Target, a DUF493 domain-containing protein from Deferribacter: MNINIDEVIEFPTLYTFKIIGINTEIFKNKVILLFQNKKNKNLKFNLSKSNKYLSVTVEVEVINKDELFEIYKKIKNIQGVTYFL

Starting binder, a nanobody of 123 residues: QVQLQESGGGLVQPGGSLRLSCAASGDFSGINAVGWYRQAPGHQRELVAVKISRILSDYTESVKGRFTISRDNARKMVYLQMNSLKPEDTAVYYCNAVLIPDGYEGFLIDDYWGQGTQVTVSS

Predicted complex (target, then binder):
């Protein structure tokens, strides 16, 4: 896994993740679990036009670089994830 | 609609460097991820580098430490700096952008590709 953090960010910061995967309860629940213990504003769900994909948008307070990197690593490993930002 | 145009390819000796450019035009609002892929003859198109966010990039293992993806949103440009080039880097390189706009009846995934630019690494 070769994920690198390229820019300087001042922490703590509010950070918005966008995670897209297959529209299954397994994928949805794994995303919910990932953020259950985080200070977040909300999780917003949207379906693709075909209903095949689920989009999850979540705003989270991230306290440092290590936490941000950890979250992205966990997102990348979610079964059914297609895109994440 | 977004249109992508690559430039900067060419013939270079092993160990040399090239900088690929990708110019975006059209409705570029909502571009969420940009990347570079490559395809050598007889091979499938493979990921080279992706810029997932302003702070996060990922690379295929064979180019890690040699290639750098960067992005200039004001100029609508994506770049790939390729250093220490090897013959196995010879391929057509494609710029890619993925947009995830919210549509009237749900979100869409819009996947845009350039036409490609040839990179040839040969002595």

The site takes in the target's N-terminal stretch from Met1 to Ile9, several strands including the C-terminal Tyr83 to Leu85, a loop bearing Ser48 and Lys49, and the helix residues Tyr72 and Lys76. The nanobody's CDR2 lies along the N-terminal stretch, while CDR3 reaches across Ile20, Tyr53 and the loop. Numbering runs sequentially along each chain and follows no antibody scheme.

All structures and binding effects here are computer predictions, with no laboratory measurement behind them. Each variant makes one or more swaps in the nanobody and is compared with the parent, the best design up to that point.

Phe107Ala reduces predicted binding. In the parent, this CDR3 phenylalanine nestles among the target's Ile20, Asn46, Leu47, Ser48 and Tyr53 to Ser55, while its backbone hydrogen-bonds to those of Leu47 and Lys49. With alanine, the complex cannot be modelled reliably. A methyl group probably leaves too much of that space empty.

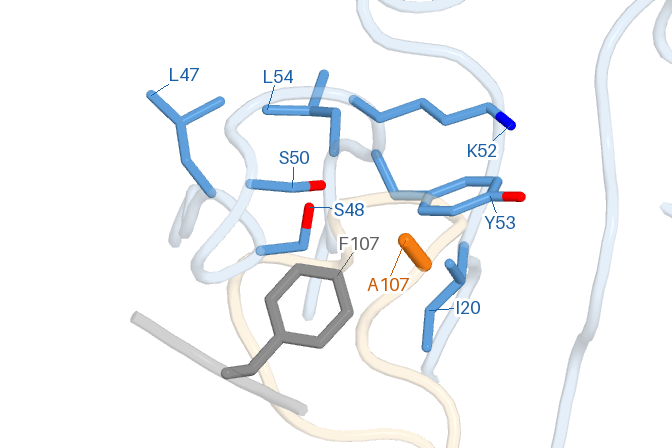
Phe107Ala overlaid on the parent's pose near the target's Ile20, Leu47 and Tyr53, with the old side chain gray, the new one orange and target residues blue. In every panel, a dashed line is a polar contact in that particular model; some don't hold up in repeat predictions, and the text doesn't count them.

With Asp102Glu, predicted binding is essentially unchanged. The CDR3 aspartate hydrogen-bonds to the target's Asn46, whereas the longer glutamate forms a salt bridge with the target's Lys18. This looks like an even trade of polar partners, and the parent stays.

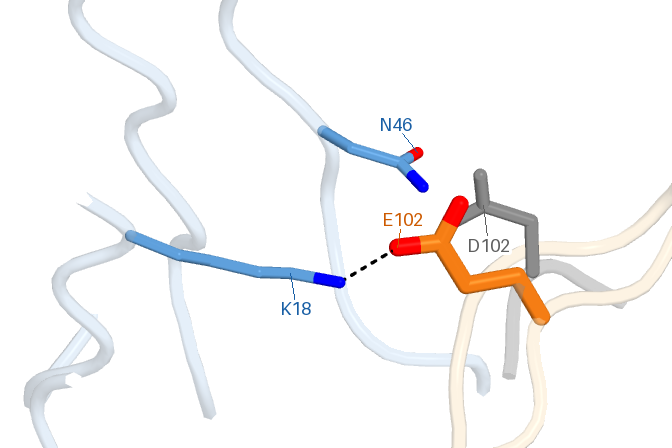
Asp102Glu with the target's Lys18 and Asn46.

The CDR2 pair Leu56Arg/Ser57Thr lowers predicted binding. The parent's Leu56 rests against the target's Ile3 and Tyr72, and its Ser57 hydrogen-bonds to the target's Asp6 and the backbone of Asn4. The variant has no dependable pose. A charge may suit the greasy patch poorly, or threonine's branch may crowd the backbone pairing, but the two effects cannot be separated.

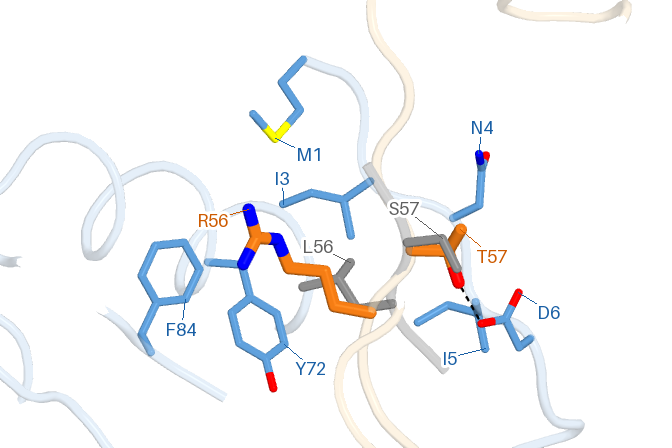
Leu56Arg/Ser57Thr with the target's Ile3, Asn4, Asp6 and Tyr72.

Tyr59Trp leaves predicted binding about where it was. The CDR2 tyrosine only grazes the target's Asn2 and Asn4. Tryptophan leans on both and adds a backbone hydrogen bond to Asn2, yet the extra contact with these polar residues seems to be worth little, and the swap is dropped.

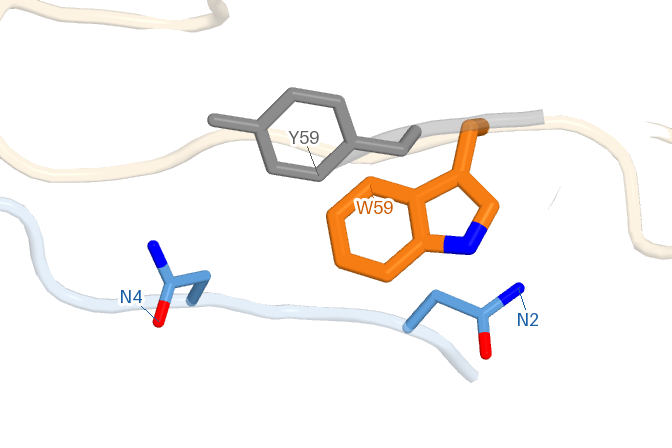
Tyr59Trp beside the target's Asn2 and Asn4.

For Leu56Met/Ile100Glu, predicted binding is reduced. The swaps replace the leucine that meets the target's Ile3 and Tyr72 and the CDR3 isoleucine that covers the target's Ile20, and the resulting placement is uncertain. An acid against Ile20 is a plausible cost, although the more flexible methionine could also contribute.

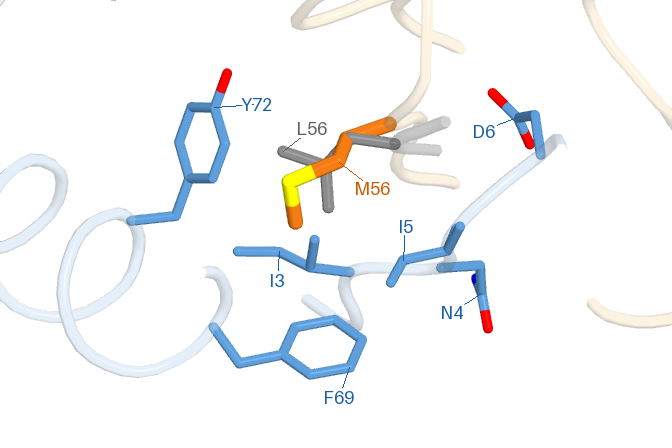
Leu56Met near the target's Ile3, Phe69 and Tyr72.

Asp58Ser/Ile109Met weakens predicted binding. In CDR2, the parent's Asp58 touches the target's Asn2 and Ile3 and forms a salt bridge with Lys76. In CDR3, Ile109 lies against the target's Tyr53 and Tyr83. No trustworthy complex emerges, so the cause could be the missing charge, the altered fit against the tyrosines, or both.

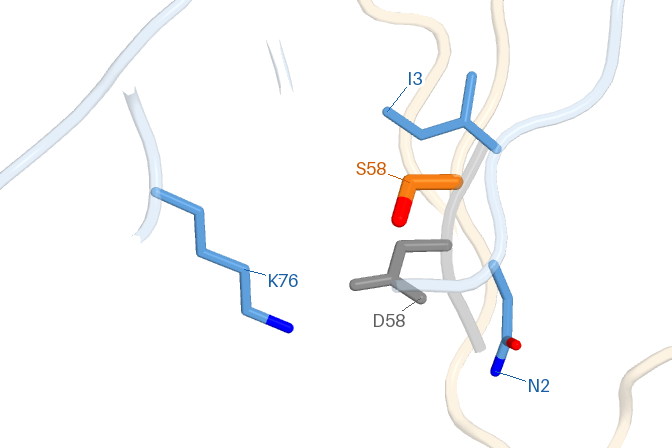
Asp58Ser with the target's Asn2, Ile3 and Lys76.

Phe107His reduces predicted binding and leaves the pose unresolved. Histidine keeps a flat ring, but one smaller and more polar than phenylalanine's. Together with the alanine result, this suggests that the space by the target's Ile20 and Tyr53 needs hydrophobic bulk.

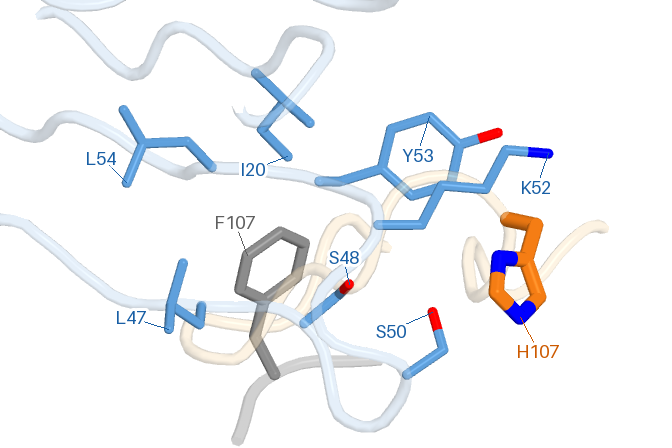
Phe107His overlaid on the parent's pose, with the target's Ile20, Leu47, Tyr53 and Leu54.

With Asp58Gly/Tyr59Lys, predicted binding falls. Glycine removes the acid that pairs with the target's Lys76 and may loosen the CDR2 backbone, while lysine replaces a ring that makes only slight contact. Losing the acid is a reasonable suspect, but neither swap is tested alone and there is no reliable structure to inspect.

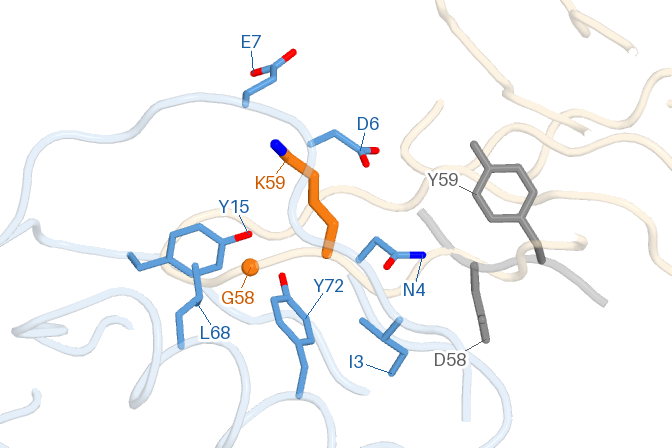
Asp58Gly/Tyr59Lys overlaid on the parent's pose, with the target's Ile3, Asn4, Asp6 and Tyr72.

Asp102Glu/Leu108Glu improves predicted binding. The nanobody's Glu102 again trades the target's Asn46 for Lys18. At position 108 of CDR3, leucine simply lies against the target's Lys49, whereas glutamate keeps that contact and adds a salt bridge. Since Asp102Glu alone is neutral, the gain probably comes from Glu108 or from the two acids together. Both swaps enter the new parent.

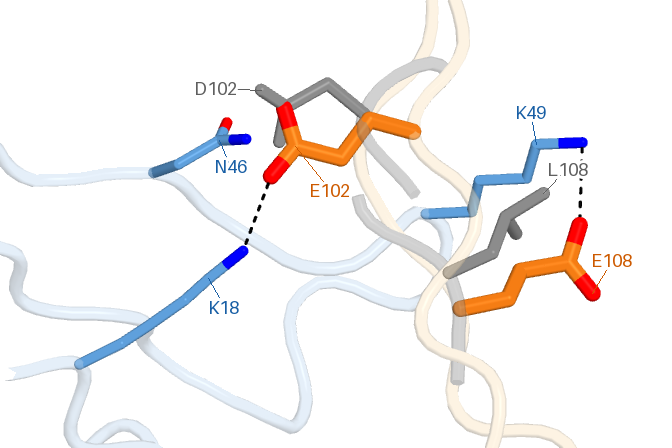
Asp102Glu/Leu108Glu with the target's Lys18, Asn46 and Lys49.

Ile109Glu sharply reduces predicted binding, and no credible pose is found. The isoleucine it replaces sits against the target's Tyr53 and Tyr83. Although it is next door to the newly added acid, this position faces aromatic rings, where a carboxylate would probably lose water without gaining a countercharge.

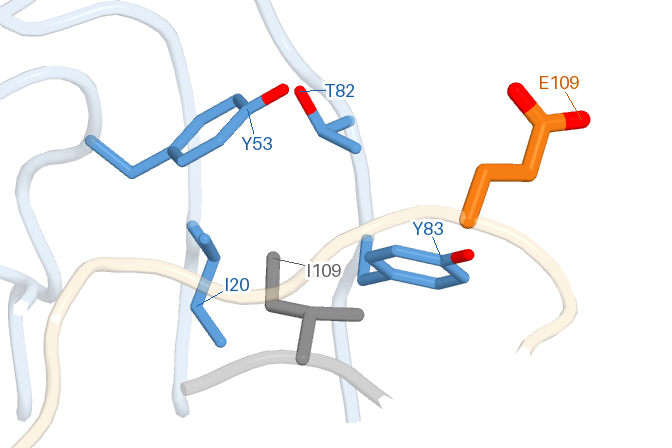
Ile109Glu overlaid on the parent's pose, with the target's Ile20, Tyr53 and Tyr83.

Ser53Thr makes no real difference to predicted binding. The CDR2 serine just brushes the target's Tyr15, while threonine reaches the target's Leu85. Elsewhere, the nanobody's Asp58 picks up the target's Met1 and its Ile109 loses Tyr53. These small shifts may cancel, and serine stays.

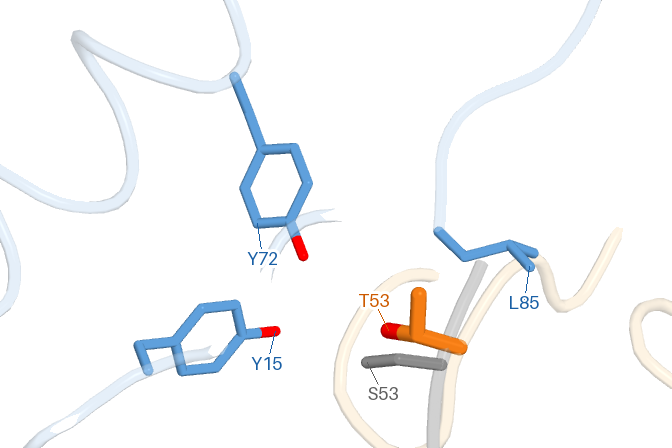
Ser53Thr with the target's Tyr15, Tyr72 and Leu85.

Predicted binding is improved by Ile52Arg. The CDR2 isoleucine touches the target's Phe84 and Leu85. Arginine gives up Leu85 but stays against Phe84 and hydrogen-bonds to its backbone, so a long side chain with a polar tip may suit this strand. Contacts also shift elsewhere: the nanobody's Ala33 and Ile100 meet the target's Tyr83, and its Ile109 moves from the tyrosines to Ile20. The new bond may therefore be only part of the explanation. Arg52 is carried forward.

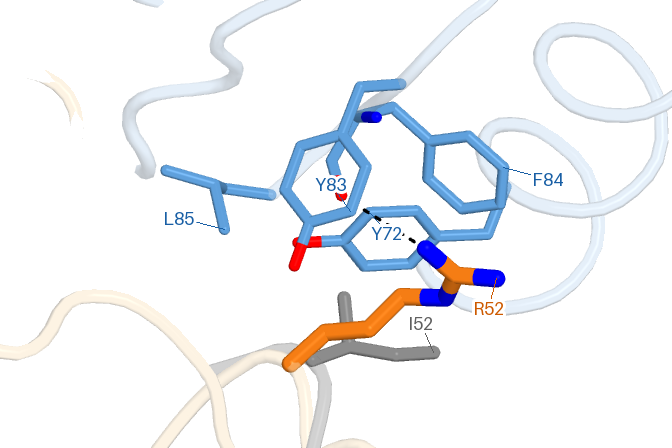
Ile52Arg with the target's Tyr83, Phe84 and Leu85.

Ala33Ile, in CDR1, raises predicted binding. Alanine touches only the target's Tyr83, while isoleucine spans Tyr83 and Leu85, apparently filling spare room over these hydrophobic side chains. Amid other small rearrangements, the nanobody's Arg52 also gains contact with Leu85. Ile33 joins the parent.

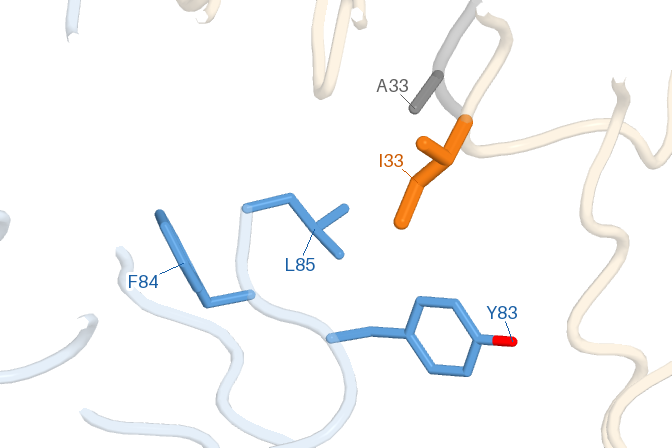
Ala33Ile against the target's Tyr83, Phe84 and Leu85.

With Asp58Glu, predicted binding is improved. Glutamate preserves the aspartate's salt bridge with the target's Lys76 and its contacts with Asn2 and Ile3, and it extends to Met1. The extra methylene seems to add reach without sacrificing the charge pair. This variant becomes the parent.

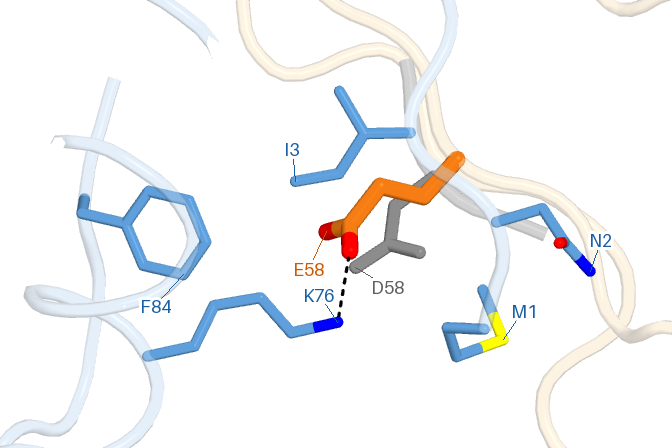
Asp58Glu with the target's Met1, Asn2, Ile3 and Lys76.

Glu58Ser/Phe107Ile cuts predicted binding by a large margin. Serine retains only the target's Met1, losing Asn2, Ile3 and the salt bridge with Lys76. Isoleucine keeps the backbone hydrogen bonds to the target's Leu47 and Lys49, but its side chain no longer meets Ile20, Leu47, Tyr53 or Leu54. Hydrophobic character alone evidently does not reproduce the ring's contacts, though either swap could account for much of the drop.

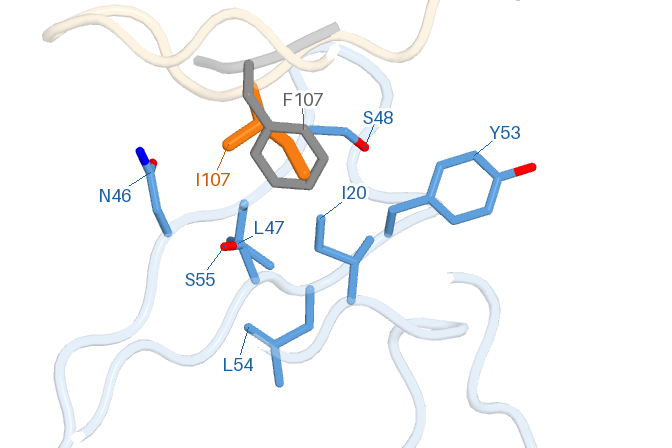
Phe107Ile among the target's Ile20, Asn46, Leu47, Tyr53 and Ser55.

Gly106Ser reduces predicted binding. The CDR3 glycine skims the target's Leu47, Ser48 and Lys49. Serine makes closer contact with Lys49, while the nanobody's Ile31 loses touch with the target's Lys18. These changes do not clearly explain the result. Glycine may allow a backbone shape that helps seat the neighboring Phe107, and it stays.

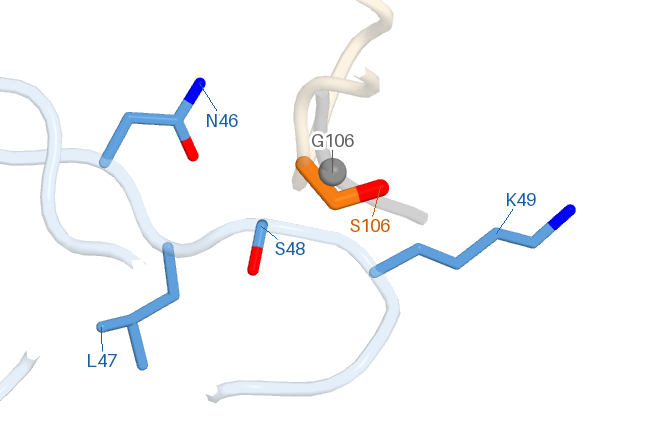
Gly106Ser beside the target's Leu47, Ser48 and Lys49.

The best design overall carries Ala33Ile/Ile52Arg/Asp58Glu/Asp102Glu/Leu108Glu. Its predicted binding is greatly improved over the start, and its interface is modelled with confidence.

Final sequence: QVQLQESGGGLVQPGGSLRLSCAASGDFSGINIVGWYRQAPGHQRELVAVKRSRILSEYTESVKGRFTISRDNARKMVYLQMNSLKPEDTAVYYCNAVLIPEGYEGFEIDDYWGQGTQVTVSS

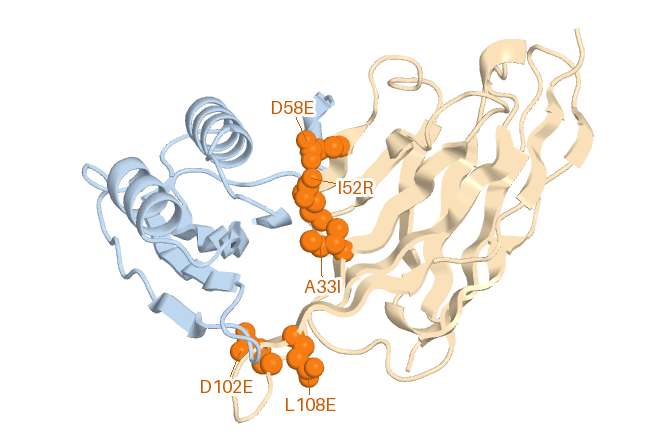
The whole final complex, with the target pale blue, the nanobody pale orange and the side chains that differ from the start as orange spheres.

Against this target, the predictions favor a hydrophobic center with well-placed charges around it. Phenylalanine at nanobody position 107 fills the space by the target's Ile20 and Tyr53. Isoleucines at 109 and 33 cover the target's Tyr53, Tyr83 and Leu85, and arginine at 52 lies along Phe84 and Leu85. The nanobody's Leu56 and Ile100 provide further hydrophobic contact, and its residues 55, 57 and 59 pair backbone to backbone with the target's N-terminal stretch.

Acids are favored where they face the target's lysines: glutamate at nanobody position 58 for Lys76, and the combination of 102 and 108 for Lys18 and Lys49. The last of these stays in contact in the final model, although its salt bridge does not persist.

The predictions argue against a smaller or more polar side chain at nanobody position 107, an acid at 109, and serine in place of Gly106. Replacing Leu56, putting an acid at 100 or removing the one at 58 also looks risky, though that evidence comes only from paired swaps.